Researcher: The target is an ABM domain-containing protein from Alphaproteobacteria.

Target sequence: MILIEGTVRIPPANLEKARGVMEQMIRASRAEAGCIDYAYSVDVLDPGLIRVNERWESREALAAHFKTAHMATWRSFFPELGITDRSLRLYEADPEPI

Starting minibinder: GRVFTIKELLEWAKELFAYLKEKNPEIESLELYPASEGENFDYVFVQIWYKSGELKEIIMTKEQFYQKYLEMKKEKAKEQ

Predicted structure:
Amino acid sequence: MILIEGTVRIPPANLEKARGVMEQMIRASRAEAGCIDYAYSVDVLDPGLIRVNERWESREALAAHFKTAHMATWRSFFPELGITDRSLRLYEADPEPI
Amino acid sequence: GRVFTIKELLEWAKELFAYLKEKNPEIESLELYPASEGENFDYVFVQIWYKSGELKEIIMTKEQFYQKYLEMKKEKAKEQ
């Protein structure tokens, strides 16, 4: 299993404008083959910081995700929305039973 | 602008990314993505995977990307 976690930064004033585009990106990503989970969350203490969490079945599924039409569409909004500092980290892991 | 096609940018990226990997051993891979579909786009994303597992995406204009390519060509010429 592939876990992706990290952050992107958006001017807080643009967050409402970005909501629909983010919703479309999340819904499309969750419908992809090999997507286990896909979520964006606003940091409670830092309204310009969006936390990204993704889980993928394989590296191949993740590589296909980066090439999707909805990913290209999402990227096209970054200049208008002022989205910067996209920083993610990949972990190869499986959840431990509790 | 529209002066640069996807094909041209990808050709330049192949050379630039090979050079960047050579000079930066912490880099695992680089990829170039246009910031929209088709040829009508002003921005590209450079996706950088590090051996640490970190991913960075850097947005820049086509012109800025071309300038990075030219800088690399100049540096390679000095090394010859």

Every structure and binding verdict here comes from computation rather than measurement.

The first candidate is S36G, in a binder loop where Ser36 only grazes the target's Ala72. Does it make a better binder?

Modeller: Yes, the predictions say so, and it becomes the template. Gly36 forms a backbone hydrogen bond with Ala72. Having no side chain probably lets the loop settle against the target's helix.

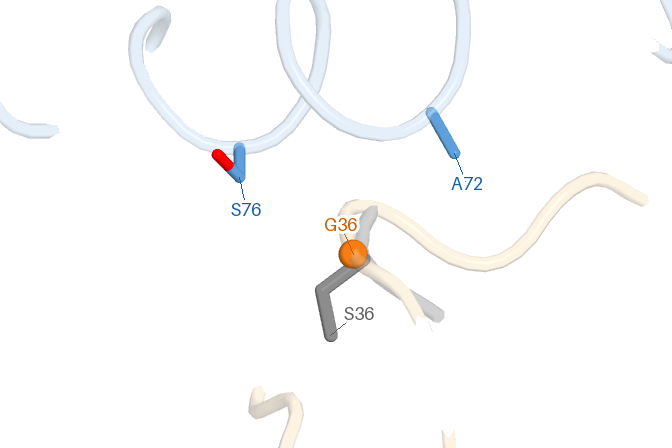
S36G near target Ala72 and Ser76, with the old side chain gray, the new one orange and target residues blue. Here and below, any dashes link polar atoms that lie close in one sampled model; the description keeps to bonds found in a majority of the models.

Researcher: G53A and L55F sit in the binder's third strand. Gly53 and Leu55 make backbone hydrogen bonds to target Leu90 and Leu88 respectively, and Leu55 packs against target Phe66 and Leu88. Stronger or weaker?

Modeller: Neither, it is predicted on par, so the template stays. Both bonds survive and Phe55 also reaches target Ile4. Binder Glu54 gains a salt bridge to target Arg89, while binder Trp49 loses target Leu62, so the changes may cancel.

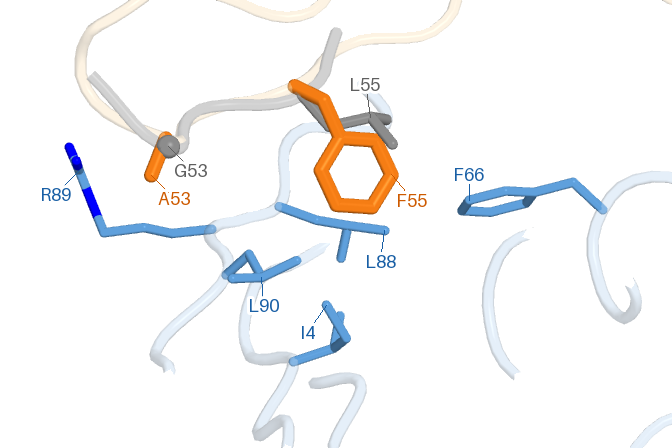
G53A and L55F with target Ile4, Phe66, Leu88, Arg89 and Leu90.

Researcher: In that strand, Glu57 forms salt bridges with target Arg75 and Arg86. How does E57Q alter the interaction?

Modeller: The modelled strength is essentially unaltered. Gln57 loses both bridges but hydrogen-bonds to Arg86 and rests against it, so a neutral polar group seems sufficient.

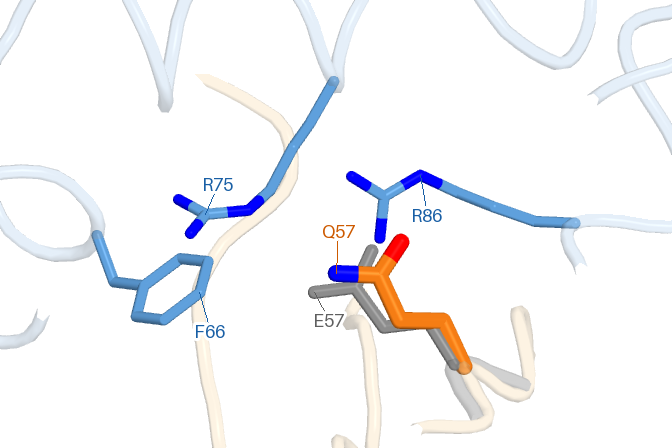
E57Q with target Phe66, Arg75 and Arg86.

Researcher: Phe45, in the binder's second strand, lies against target Arg75 and Phe78. Would you expect F45Y to loosen the hold?

Modeller: Yes, the predicted hold loosens. Tyr45 keeps both partners, but binder Leu55 loses target Phe66, and binder Glu57 no longer packs against Arg86. The added hydroxyl may crowd its neighbours.

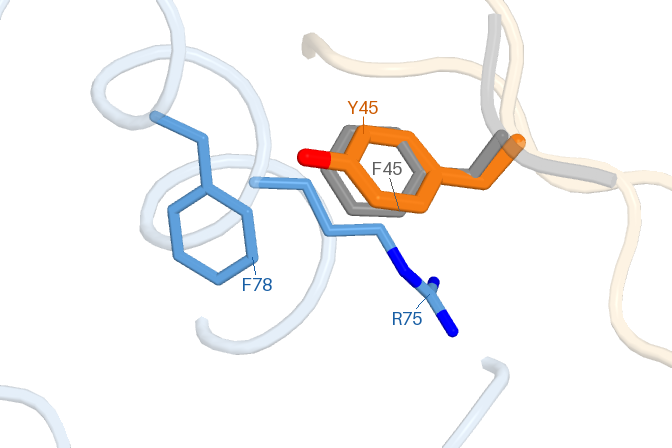
F45Y with target Arg75 and Phe78.

Researcher: Glu37, in the binder's loop, touches target Ala69. Does E37Q improve binding?

Modeller: No, it is predicted to be no different. Gln37 just brushes target Ala69, Ala72 and Thr73, suggesting that this charge contributes little.

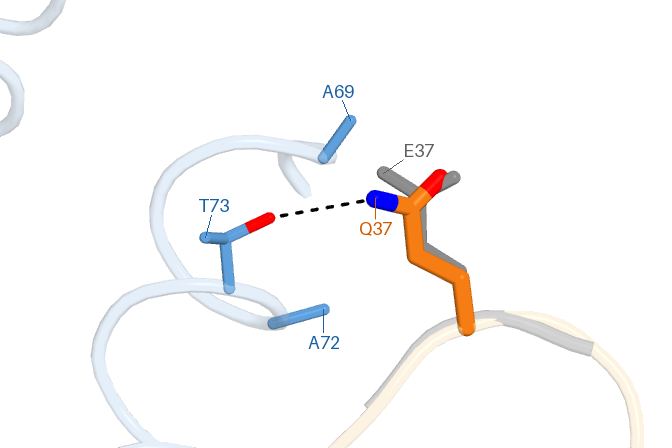
E37Q with target Ala69, Ala72 and Thr73.

Researcher: G36K replaces the glycine bonded to target Ala72. Is that stronger or weaker than the template?

Modeller: Far weaker, by prediction. Lys36 finds no lasting contact, and binder Ala35 comes off target Arg75. A long side chain probably keeps the loop from approaching closely.

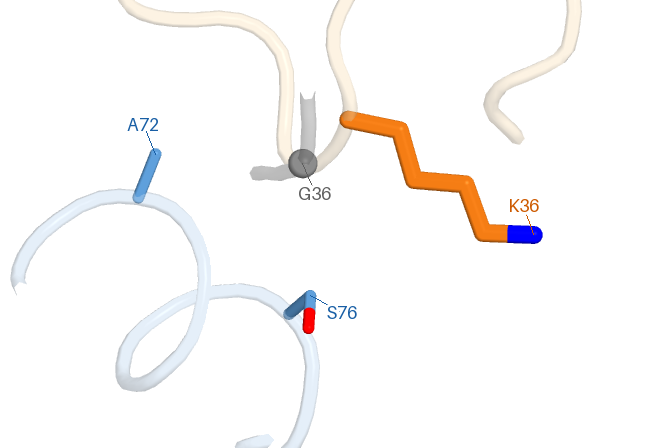
G36K with target Ala72 and Ser76.

Researcher: Next come A18P and L55I. Binder Ala18 is in a helix, with no steady target contact, while Leu55 touches target Phe66 and Leu88. How does the interaction change?

Modeller: It is predicted to be enhanced, and this becomes the template. Pro18 makes no lasting contact either. Ile55 keeps the backbone bond to Leu88 but gives up leucine's packing, and binder Tyr33 gains target Lys67. Isoleucine suits strands, but the contacts don't clearly explain the gain, and neither replacement can be credited alone.

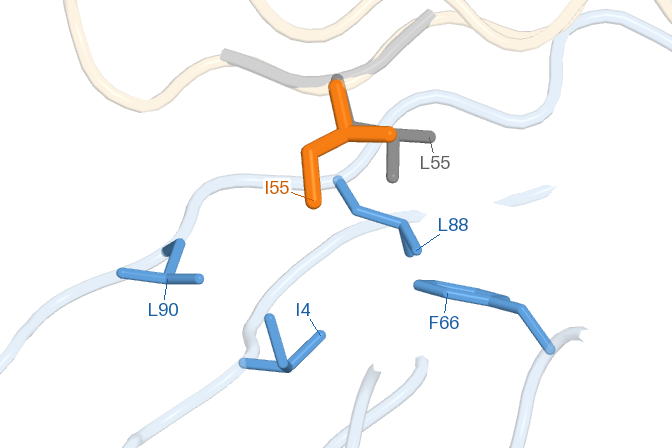
L55I with target Ile4, Phe66, Leu88 and Leu90.

Researcher: Binder Ala35 rests on target Arg75, and second-strand Tyr43 on target Pro79. Would A35M with Y43F loosen the hold?

Modeller: Yes, sharply in the predictions. Met35 touches target Arg75, Ser76 and Pro79, and Phe43 keeps Pro79, but binder Gly36 loses its bond to Ala72. Methionine may wedge the loop away, though the missing tyrosine hydroxyl could also matter.

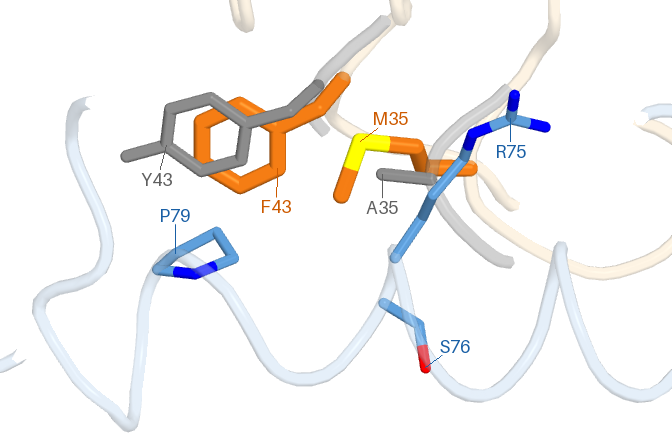
A35M and Y43F with target Arg75, Ser76 and Pro79.

Researcher: Ile59, in the binder's third strand, contacts target Phe78. Does I59Y make a better binder?

Modeller: Yes, it is predicted to, and it is the new template. Tyr59 lies against target Phe78 and Pro79 and hydrogen-bonds to the backbone of target Ile83. A ring with a polar tip seems to suit both surfaces, although binder Trp49 loses target Leu62.

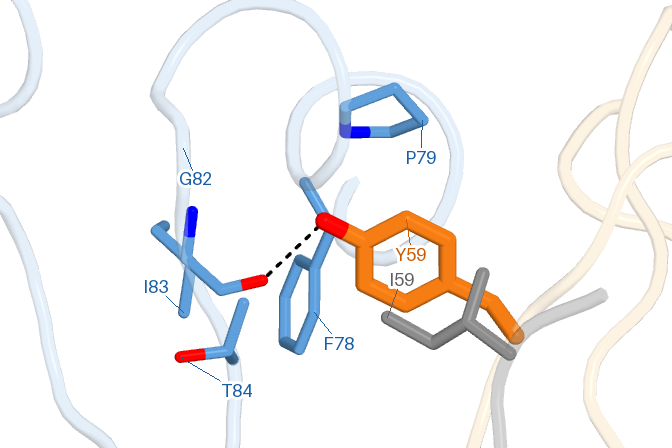
I59Y with target Phe78, Pro79 and Ile83.

Researcher: Binder Ile55 now packs against target Leu90, besides its backbone bond to Leu88. Is I55T stronger or weaker?

Modeller: Much weaker, as modelled. Thr55 keeps the bond and touches Leu88 instead of Leu90. Threonine is branched like isoleucine but smaller and polar, so it probably fits this greasy patch poorly.

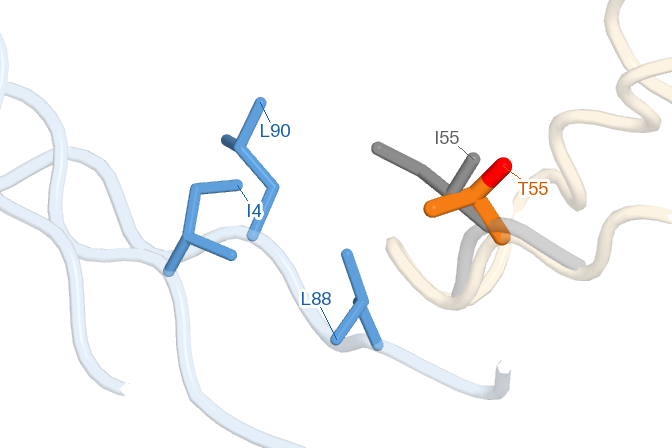
I55T with target Ile4, Leu88 and Leu90.

Researcher: A35G removes the methyl group from the binder residue resting on target Arg75. How does that alter the interaction?

Modeller: Predicted binding is about unaltered, so the template stays. Gly35 only skims target Ala72, Arg75 and Ser76. Binder Gly36 loses its bond to Ala72, while binder Glu37 gains one to target Thr73. A compact loop may therefore matter more than any single bond.

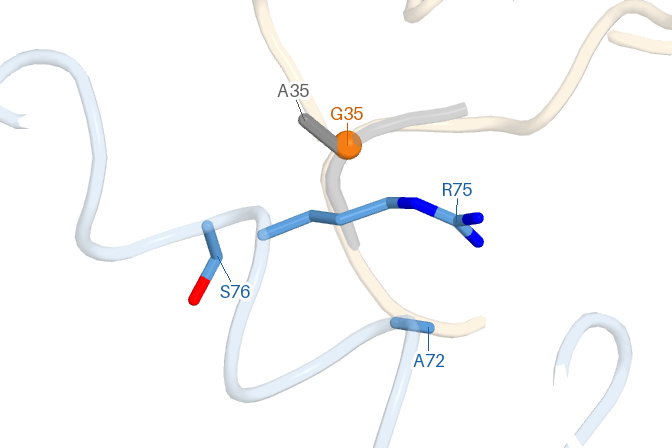
A35G with target Ala72, Arg75 and Ser76.

Researcher: Binder Tyr59 engages target Phe78, Pro79 and Ile83. Would you expect Y59S to loosen the hold?

Modeller: Yes, the computed hold is weaker. Ser59 has no steady partner. It still carries a hydroxyl, but apparently lacks the reach and surface of the ring.

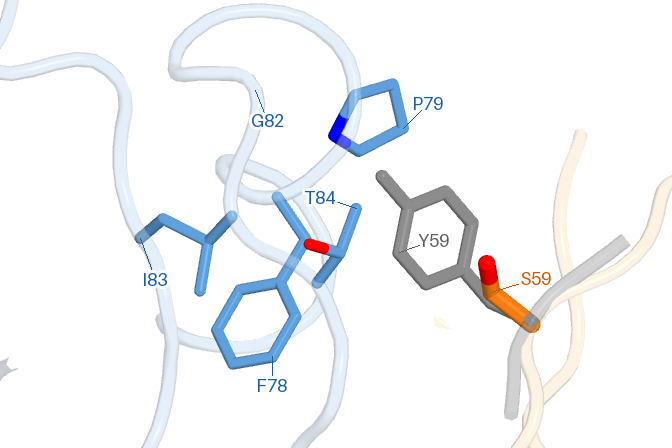
Y59S with target Phe78, Pro79 and Ile83.

Researcher: Binder Glu54 lightly touches target Ser87, Leu88 and Arg89, while Glu57 bridges target Arg75 and Arg86. Does E54I with E57K make a better binder?

Modeller: No, a far worse one by prediction, and the binder cannot be placed reliably on the target. Lysine facing two arginines could be repelled, but the paired replacements leave that uncertain.

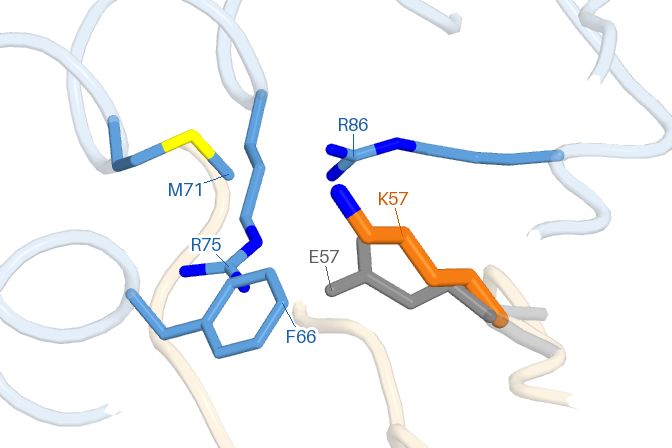
E57K laid onto the template's pose, with target Phe66, Met71, Arg75 and Arg86.

Researcher: G36S restores serine where the binder's glycine bonds to target Ala72. Stronger or weaker?

Modeller: Predicted weaker. Ser36 merely grazes Ala72, and binder Ala35 loses target Arg75. Even a small side chain seems to hinder the loop's fit.

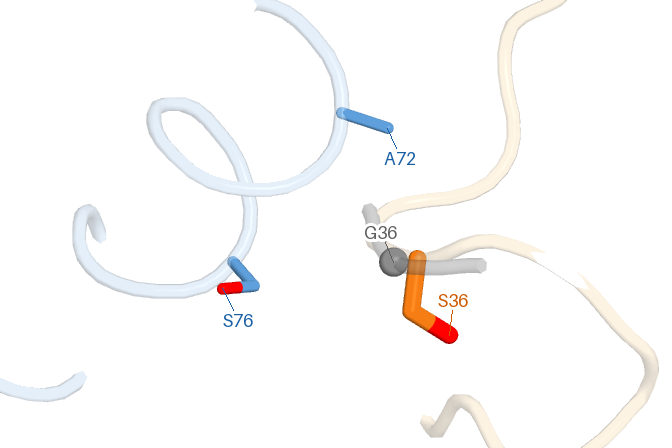
G36S with target Ala72 and Ser76.

Researcher: Binder Glu54 only skims the target strand from Ser87 to Arg89. How does E54Y alone alter the interaction?

Modeller: It leaves the predicted strength about the same. Tyr54 lies against Arg89 and hydrogen-bonds to it, but those contacts evidently add little.

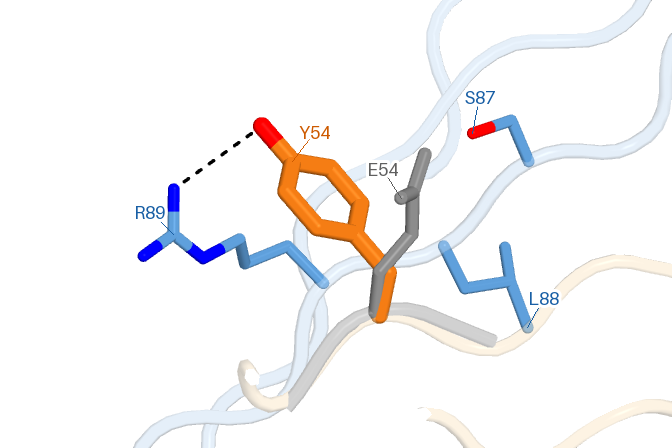
E54Y with target Ser87, Leu88 and Arg89.

Researcher: G36Y with E57D changes the binder's links to target Ala72 and to Arg75 and Arg86. Would the hold loosen?

Modeller: Yes, greatly in the model. Tyr36 touches Ala72 without the backbone bond, and binder Ala35 loses Arg75. The shorter Asp57 bridges only Arg86. The other results at position 36 point to tyrosine's bulk, but aspartate may contribute.

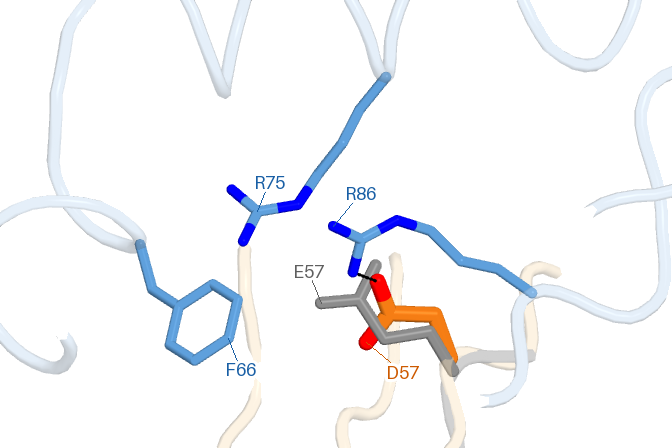
E57D with target Phe66, Arg75 and Arg86.

Researcher: E54D shortens the binder's acid near target Arg89. Does it improve binding?

Modeller: No, predicted binding is no different. Asp54 gains a salt bridge with Arg89 while binder Ser52 loses its backbone hydrogen bond to that arginine, possibly an even trade.

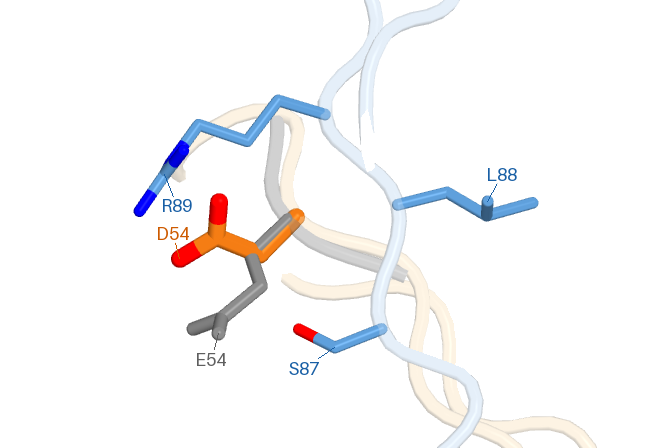
E54D with target Ser87, Leu88 and Arg89.

Researcher: E54L puts a hydrophobic side chain in place of that lightly engaged glutamate. Stronger or weaker?

Modeller: Neither, it is modelled about level. Leu54 leans on target Arg89. This position seems tolerant, which makes Lys57 the likelier cause of the earlier loss with E54I and E57K.

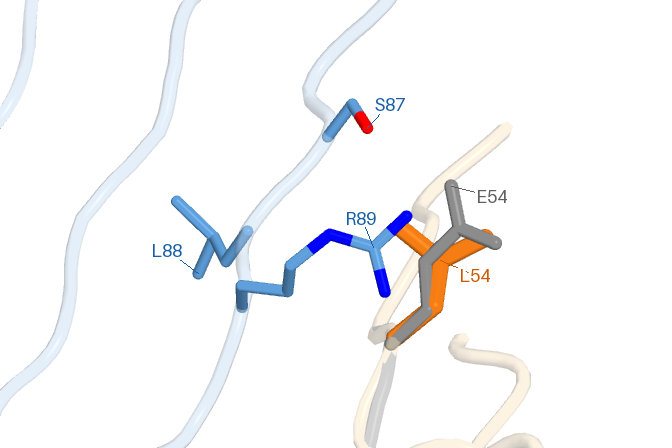
E54L with target Ser87, Leu88 and Arg89.

Researcher: Ser52, in a binder loop, hydrogen-bonds through its backbone to target Arg89. How does S52D alter the interaction?

Modeller: Its predicted strength is practically unaltered, so the template stands. Asp52 keeps the bond and adds a salt bridge to Arg89, perhaps too exposed to water to help.

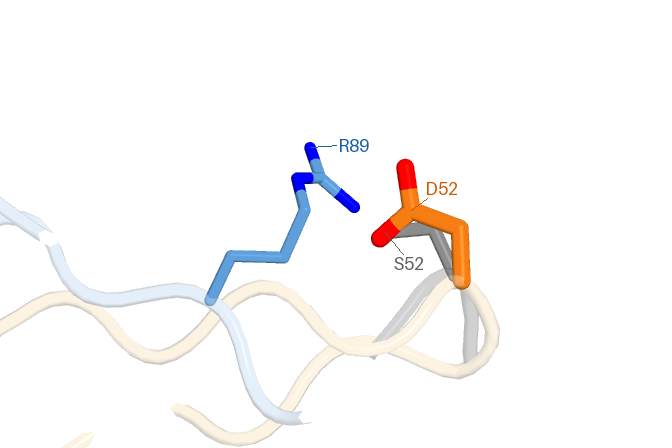
S52D with target Arg89.

Researcher: Which design comes out best overall?

Modeller: The template carrying A18P, S36G, L55I and I59Y. It is predicted to bind far better than the start, with a confidently modelled interface.

Final sequence: GRVFTIKELLEWAKELFPYLKEKNPEIESLELYPAGEGENFDYVFVQIWYKSGEIKEIYMTKEQFYQKYLEMKKEKAKEQ

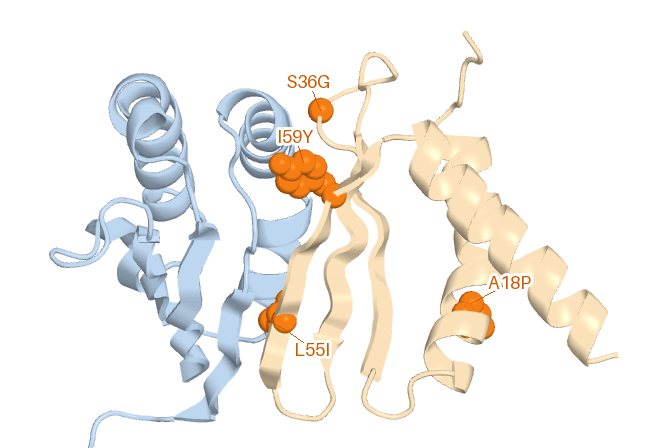
The final complex, with the target pale blue, the binder pale orange and side chains that differ from the start as orange spheres.

Researcher: What does this target want from a binder?

Modeller: The predictions favor a strand that pairs with the target's, with binder positions 53, 55 and 57 bonding to the backbones of target Leu90, Leu88 and Arg86. Position 55 needs a sizeable hydrophobic side chain, and 57 takes glutamate or glutamine. Tyrosine at 59 covers target Phe78 and Pro79 and reaches the backbone of Ile83.

Binder Tyr33, Tyr43, Phe45 and Trp49 provide aromatic packing across target Phe66, Arg75, Phe78, Pro79 and Leu90. The loop beside target Ala72 fares best with glycine at 36 and a small residue at 35.

The predictions argue against any side chain at 36, tyrosine at 45 and small polar residues at 55 or 59. Less certainly, they disfavor bulk at 35 and positive charge at 57. Binder positions 37, 52 and 54 tolerate the single replacements tried, and extra contacts with target Arg89 bring no predicted gain.